We started with an antibody Fv modelled against a bacterial bAvd-like domain-containing protein, its heavy chain lying along a helix and its light chain covering the adjoining loop. Every structure and outcome here is a computer prediction, with nothing measured.

The target: MEGFKIKQKIYDMILYGSPALTQFPKAEKYVLASDIRKSMYRMFELAVTIEKKYYKKTTLQDLDIELDILRHLIRLAADKKLYLNRKPCLPFKKYEYWARLLDEIGKMIGGYKKAVK

The starting design: VH: EVQLVQSGAEVKKPGASVKVSCKASGYTFTYFGYHWVRQAPGQGLEWIGGINPKKGTTIYRRKFQGRVTMTADTSTSTVYMELSSLRSEDTAVYYCARDIAKVFDYWGQGTLVTVSS VL: DVQVTQSPSSLSASVGDRVTITCRSSQSLYDDDYGDALSWYLHKPGKAPQLLIYEADYRESGVPDRFSGSGSGTDFTLTISSLQPEDFATYYCMQNYETPATFGQGTKVEIK

The predicted pose of the binder on its target:
């Protein structure tokens, strides 16, 4: 049940993030946007794996690590200092909403880690 | 659909208090801050204050300090503004607005408060 | 407090005209995280204000592409490339770089 809720929340996060990536400049679509998309998909794969495994602790730790990676990647997409014209791939308004979705997922992962062996 | 629905118009005498409500729907209430902004007849927009409903912290414009109280009820997704010691110059339309990343992206329909002798 | 001043206070224009409104801040609004904390709103009597532009130059979802924002630091511009009948309204800039949030005095765009 907890694993299903985490998987659903990750899916909802992907539904938010995927359209935002389509707005990235052409130069970034094959690099940063791709890395972000891969990270989101890896989170979904780990969530599916958690539902199917008997012993979940290591996979939950891997999911927590991937979540932190994604946090940093979307921050890179929003950091004006990294862009020559101060126009990042991701406006800060969208970055903040995305970060809040990730924070909620992080709390769910933390709670589930305490419940499993 | 994001909605902010405010309580109805009020007529008050000088010295009274008024409490205006703003009910949020269509999104996660605690992801956003909430602010109150008013417009007196023939005037521009004036920020009154704001509340972070998750932390319960408030901040008020100095001229309203001591006369305004803002509260939030997360169980009903509603924010409130109470303004006391009303004067005729407090006659205005009062708006609630939600805030993310320092941007007021959705606003309520407004509540007319009339203060007359 | 940070002050923002709009120019002009009012203007008359015809449908199809290009309209430019400026907003000048008493100090820089640039933040390393939030960018230029300057937003533009459209307000019609009896209606809620509507967000048009945020972070100086990002268009809000659903806002027509004839609206654009530009500028940085202390000097900002809202441009309407081809004025439409529904664009006759009062326009406000707002800084939220620091509390209190403050609005410009407004620019009323009227039909000529």
């Amino acid at each position: 049940m907890e694993g299903f809720k985490i998987k659903q929340k990750i899916y909802d996060m992907i539904l938010y993030g995927s359209p935002a990536l389509t707005q990235f400049p052409k130069a970034e679509k094959y690099v940063l946007a791709s890395d972000i998309r891969k990270s989101m998909y890896r989170m979904f794969e780990l969530a599916v794996t958690i539902e199917k495994k008997y012993y979940k602790k290591t996979t939950l730790q891997d999911l927590d690590i991937e979540l932190d990676i994604l946090r940093h990647l979307i921050r890179l997409a929003a950091d004006k200092k990294l862009y020559l014209n101060r126009k990042p791939c991701l406006p800060f308004k969208k970055y903040e909403y995305w970060a809040r979705l990730l924070d909620e997922i992080g709390k769910m992962i933390g709670g589930y880690k305490k419940a499993v062996k | 659909e994001v909605q902010l629905v405010q309580s109805g118009a009020e007529v008050k005498k000088p010295g009274a208090s008024v409490k205006v409500s703003c009910k949020a729907s269509g999104y996660t209430f605690t992801y956003f801050g909430y602010h109150w902004v008013r417009q007196a007849p023939g005037q521009g927009l004036e920020w009154i204050g704001g509340i972070n409903p998750k932390k319960g912290t408030t901040i008020y414009r100095r001229k309203f300090q001591g006369r305004v109280t803002m509260t939030a009820d997360t169980s009903t997704s509603t924010v409130y503004m109470e303004l006391s010691s009303l004067r005729s110059e407090d006659t205005a339309v009062y708006y609630c607005a939600r805030d993310i990343a320092k941007v007021f992206d959705y606003w309520g329909q407004g509540t007319l408060v009339t203060v007359s002798s | 407090d940070v002050q923002v001043t709009q120019s002009p206070s009012s203007l008359s224009a015809s449908v199809g005209d290009r309209v430019t409104i400026t907003c000048r801040s008493s100090q820089s609004l640039y933040d390393d995280d939030y960018g230029d904390a300057l937003s533009w709103y459209l307000h019609k009597p009896g209606k809620a204000p509507q967000l048009l532009i945020y972070e100086a130059d990002y268009r809000e979802s659903g806002v027509p592409d004839r609206f654009s924002g530009s500028g940085s630091g202390t000097d900002f511009t809202l441009t309407i490339s081809s004025l439409q009948p529904e664009d006759f309204a009062t326009y406000y800039c707002m800084q939220n770089y620091e509390t209190p949030a403050t609005f410009g005095q407004g620019t009323k765009v009227e039909i000529k």

H: and L: mark the heavy and light chains, each numbered sequentially, and target residues have no prefix. The heavy loops met K93, E96, Y97 and R100, while the light loops gathered around P91 and F92. Each step began from the current lead, the best design so far.

Step one swapped F to R at position H:32, I to V at H:100 and D to K at L:33. The phenylalanine had touched Y97, and the isoleucine K93, E96, Y97 and R100; the aspartate had paired with R75 and touched F92. Predicted binding was far weaker, with no reliable pose. The added positive charges may have clashed with this basic surface.

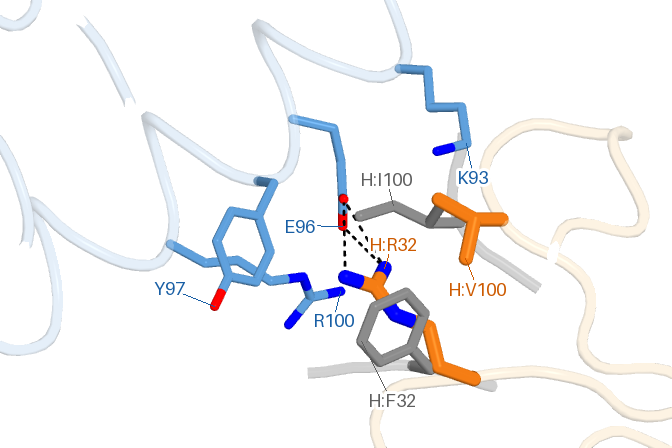
The swaps I to V at H:100 and F to R at H:32 beside K93, E96, Y97 and R100, with old side chains gray, new ones orange and target residues blue. Throughout, dashed lines are the polar contacts of just the one model drawn; the text counts only contacts that most of the models share.

Step two tried Y to V at position L:34 and Y to L at L:58. The first tyrosine had rested on F92; the second had covered K87 and P91 and hydrogen-bonded to the P88 backbone. The result was far weaker predicted binding and an uncertain placement, perhaps because smaller side chains could not replace the broad rings.

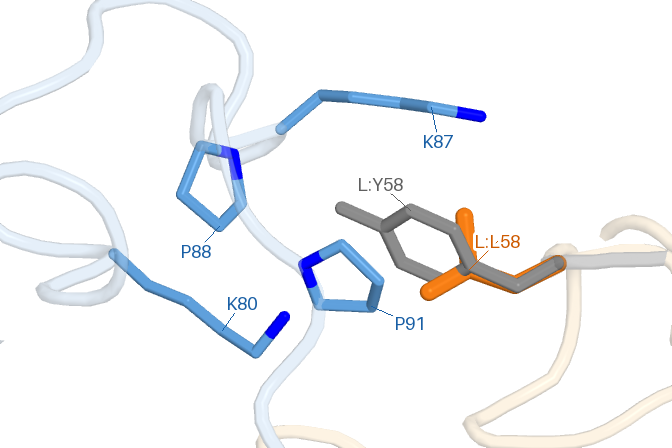
Y to L at L:58, overlaid on the earlier pose near K87, P88 and P91.

Step three swapped Y to F at position H:31 and D to T at L:33. The tyrosine had lain against Y97 and R100, hydrogen-bonding to E104, and the aspartate had met R75 and F92. Predicted binding grew stronger, and this became the current lead. H:F31 kept its neighbours and a backbone bond with R100, and now packed against L101 and E104, while L:T33 retained F92. Better nonpolar packing may have outweighed the lost hydrogen bond and salt bridge, though neither swap was tested alone.

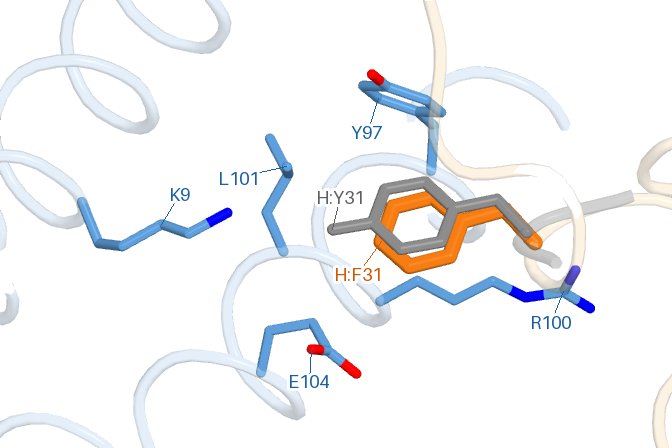
Y to F at H:31 among Y97, R100, L101 and E104.

Next came F to I at position H:32, Y to N at L:54 and Y to G at L:58. These rings had touched, respectively, Y97, the P91 and K93 pair, and K87, P88 and P91. Predicted binding was much weaker, and no convincing complex formed, plausibly because so much aromatic surface had gone.

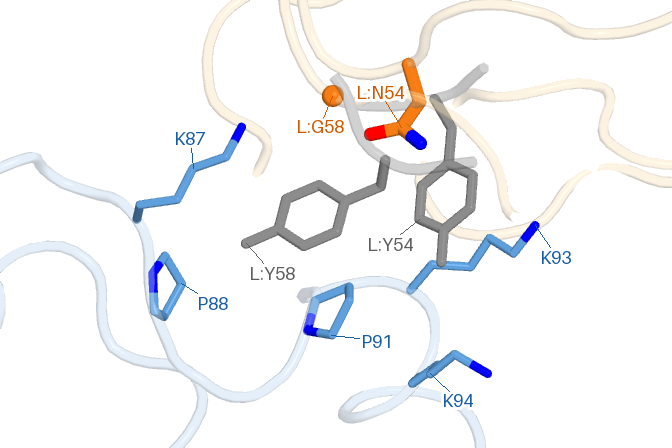
Y to N at L:54 and Y to G at L:58, with K87, P88, P91 and K93.

Step five combined G to T at position H:33, Y to K at L:34 and A to I at L:101. Only the tyrosine had a steady contact, with F92. Predicted binding came out stronger, so all three joined the current lead. The lysine still lay against F92, and the other two made no lasting contact. Elsewhere, L:D31 gained a backbone hydrogen bond with K80, L:D57 gained one with K87 along with packing, and H:A101 lost its bond with E96. The light loops may have settled better, but the contacts did not single out a cause.

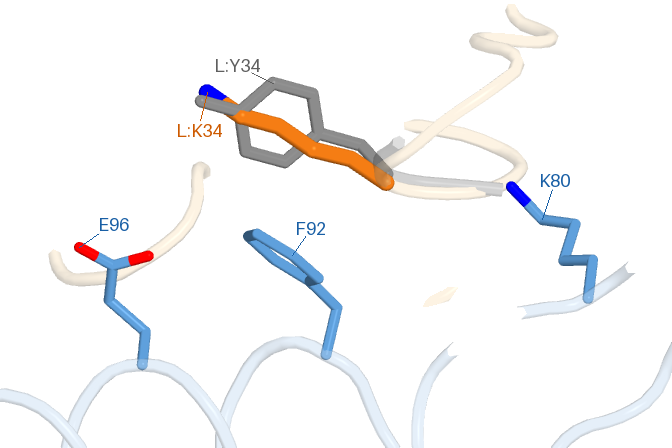
Y to K at L:34 near K80, F92 and E96.

In step six the swaps were D to M at position H:99, which had no steady contact, and Y to W at L:58, on K87, P88 and P91. Predicted binding was essentially unchanged, and the current lead stayed. The methionine found no partner, while tryptophan covered K87, L90 and P91. The bond with E96 returned, but the P88 bond, both newly gained backbone bonds and the H:V103 contact with K93 disappeared. Gains and losses perhaps cancelled.

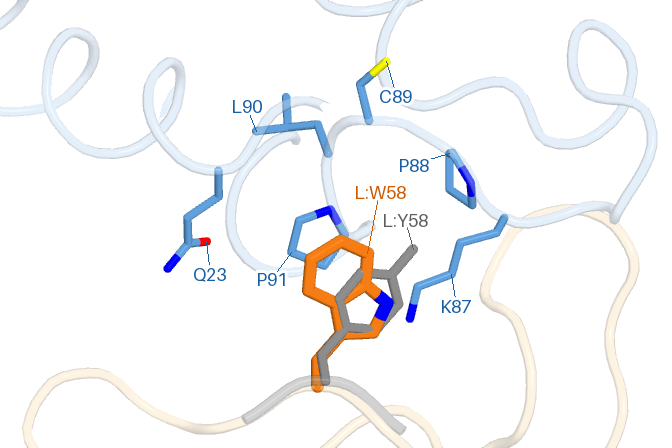
Y to W at L:58 beside K87, P88, L90 and P91.

Step seven swapped T to M at position L:33, which had touched F92, and Y to I at L:58, on the loop from K87 to P91. This weakened predicted binding. Methionine reached R75, A78, F92 and Y95, but isoleucine held only P91, and L:D57 loosened its hold on K87. Losing the ring probably cost more than methionine offered.

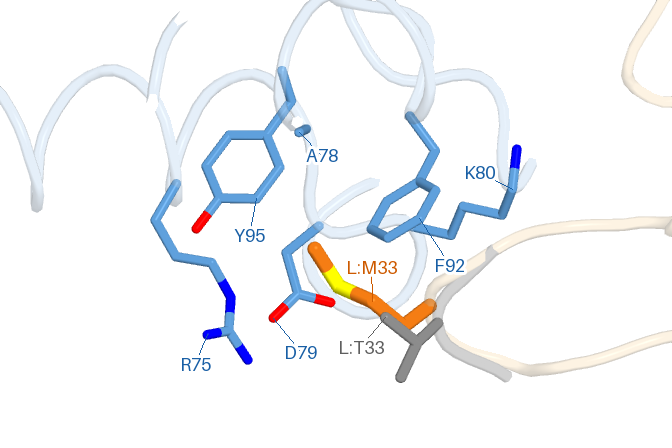
T to M at L:33 among R75, A78, F92 and Y95.

Step eight brought D to Q at position L:32, G to R at L:35 and E to W at L:55. The aspartate had a backbone bond with K80, which the glycine only grazed. The glutamate had touched P91 and F92 and hydrogen-bonded to the backbone of F92 and K93. Binding was predicted to be far weaker, without a dependable pose. Tryptophan could not accept such bonds, and arginine may have repelled K80.

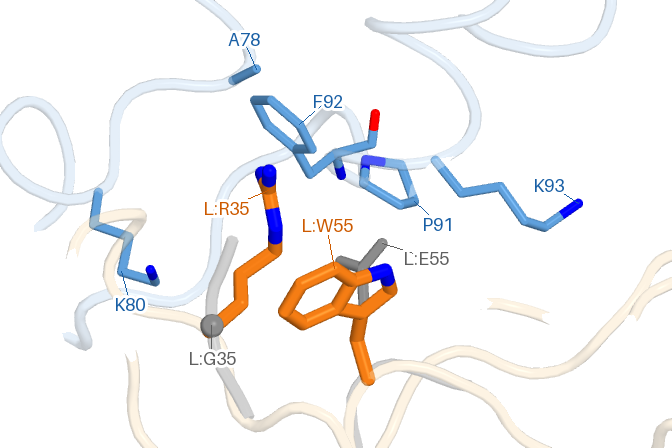
E to W at L:55 and G to R at L:35, overlaid on the earlier pose near K80, P91, F92 and K93.

Then came T to R at position H:28, which had brushed E104, and I to H at H:100, nestled among K93, E96 and Y97. Predicted binding became much weaker, leaving the pose unresolved. A polar ring may have fitted poorly where isoleucine sat.

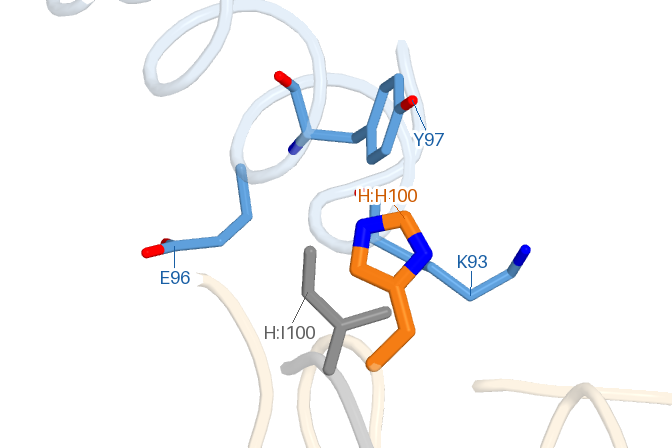
I to H at H:100, overlaid on the earlier pose with K93, E96 and Y97.

Step ten swapped D to Y at position L:31, which had a backbone bond with K80, and E to V at L:55, the partner of the F92 and K93 backbone. Far weaker predicted binding followed, with no trustworthy placement. Valine, like tryptophan, lacked a side-chain acceptor, a possible common cause.

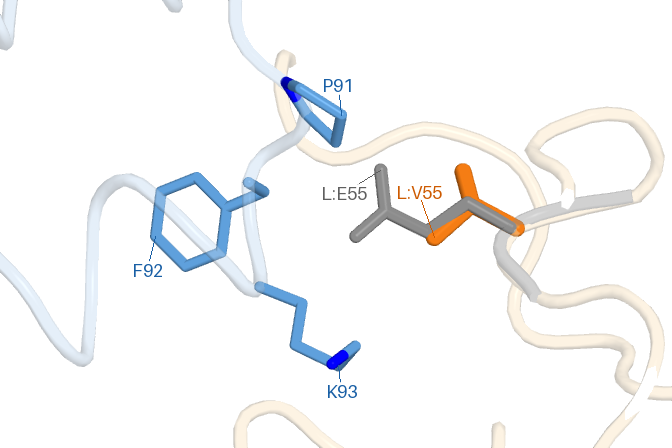
E to V at L:55, overlaid on the earlier pose beside P91, F92 and K93.

Step eleven paired K to Y at position L:34, on F92, with R to H at L:59, which had no regular partner. Predicted binding was weaker. The restored tyrosine touched F92, the H:A101 bond with E96 returned, and the L:D31 bond with K80 vanished. This partly reversed step five, suggesting that lysine had helped, although the second swap left room for doubt.

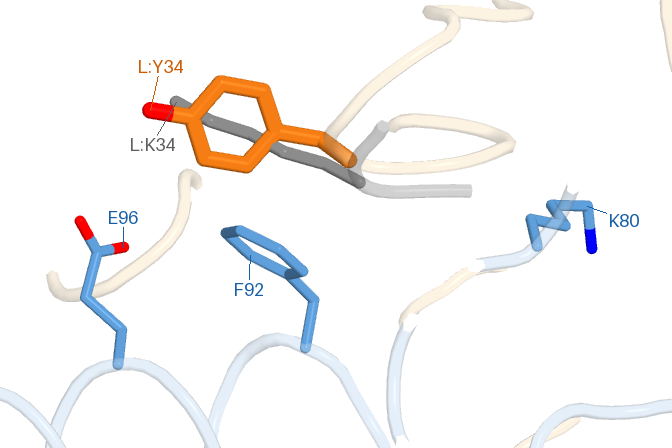
K to Y at L:34 near K80, F92 and E96.

Step twelve tried F to M at position H:31, against Y97, R100, L101 and E104, and Y to H at L:58, against K87, P88 and P91. The pair made predicted binding far weaker. Methionine missed L101 and histidine kept only P91, so both sites seemed to prefer larger rings.

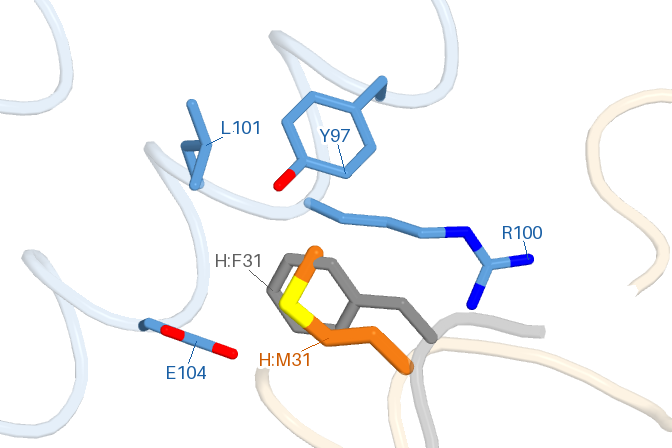
F to M at H:31 among Y97, R100, L101 and E104.

Step thirteen swapped F to I at position H:32, on Y97, and D to E at H:105, which had both packed against and salt-bridged K93. Predicted binding weakened sharply. Isoleucine still touched Y97, and glutamate kept only the salt bridge, while H:F31 lost L101 and H:I100 lost E96. These modest changes in shape may have shifted the heavy loops.

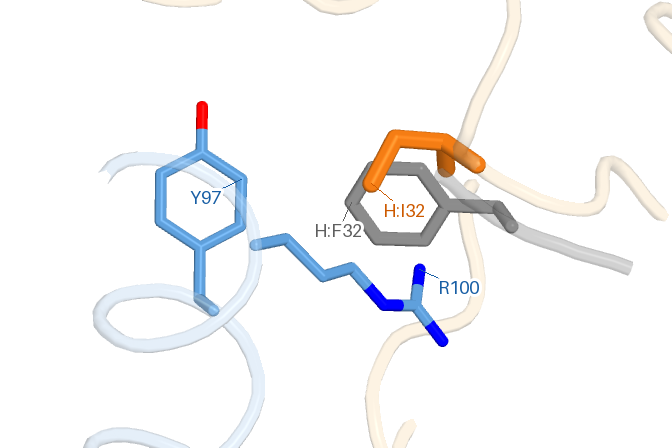
F to I at H:32 beside Y97 and R100.

Step fourteen made the swaps T to D at position H:30, which had no steady contact, and I to R at H:100, among K93, E96 and Y97. Predicted binding was far weaker, and no clear pose emerged. Arginine was possibly too long and too charged for the space beside K93.

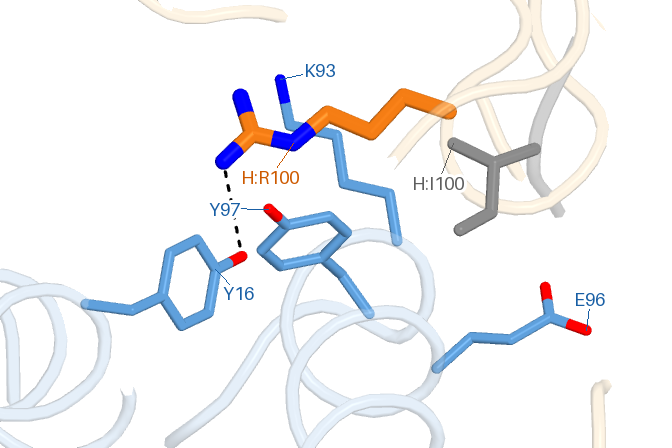
I to R at H:100 with Y16, K93, E96 and Y97.

The best design was therefore the one from step five, carrying H:F31, H:T33, L:T33, L:K34 and L:I101. Its predicted binding was far stronger than at the start, with moderate confidence in the interface.

Its sequence: VH: EVQLVQSGAEVKKPGASVKVSCKASGYTFTFFTYHWVRQAPGQGLEWIGGINPKKGTTIYRRKFQGRVTMTADTSTSTVYMELSSLRSEDTAVYYCARDIAKVFDYWGQGTLVTVSS VL: DVQVTQSPSSLSASVGDRVTITCRSSQSLYDDTKGDALSWYLHKPGKAPQLLIYEADYRESGVPDRFSGSGSGTDFTLTISSLQPEDFATYYCMQNYETPITFGQGTKVEIK

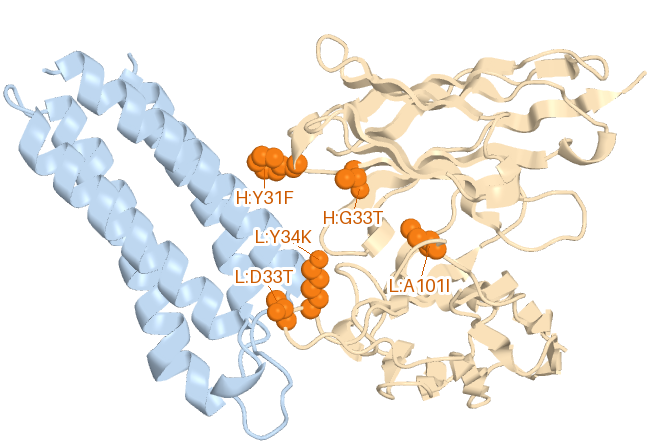
The final complex, with the target pale blue, the binder pale orange and side chains that differ from the start as orange spheres.

So what did this target want? Because swaps always came in groups, the answer was an inference. Along the helix, the predictions favored phenylalanines at H:31 and H:32, isoleucine at H:100 and a short acid at H:105 for K93. Around the loop, they favored a large aromatic at L:58, tyrosine at L:54, glutamate at L:55 to bond with the backbone, and threonine and lysine at L:33 and L:34 against F92. They argued against shrinking the rings over Y97 and P91, replacing that glutamate with a hydrophobic residue, or putting a polar or charged side chain at H:100.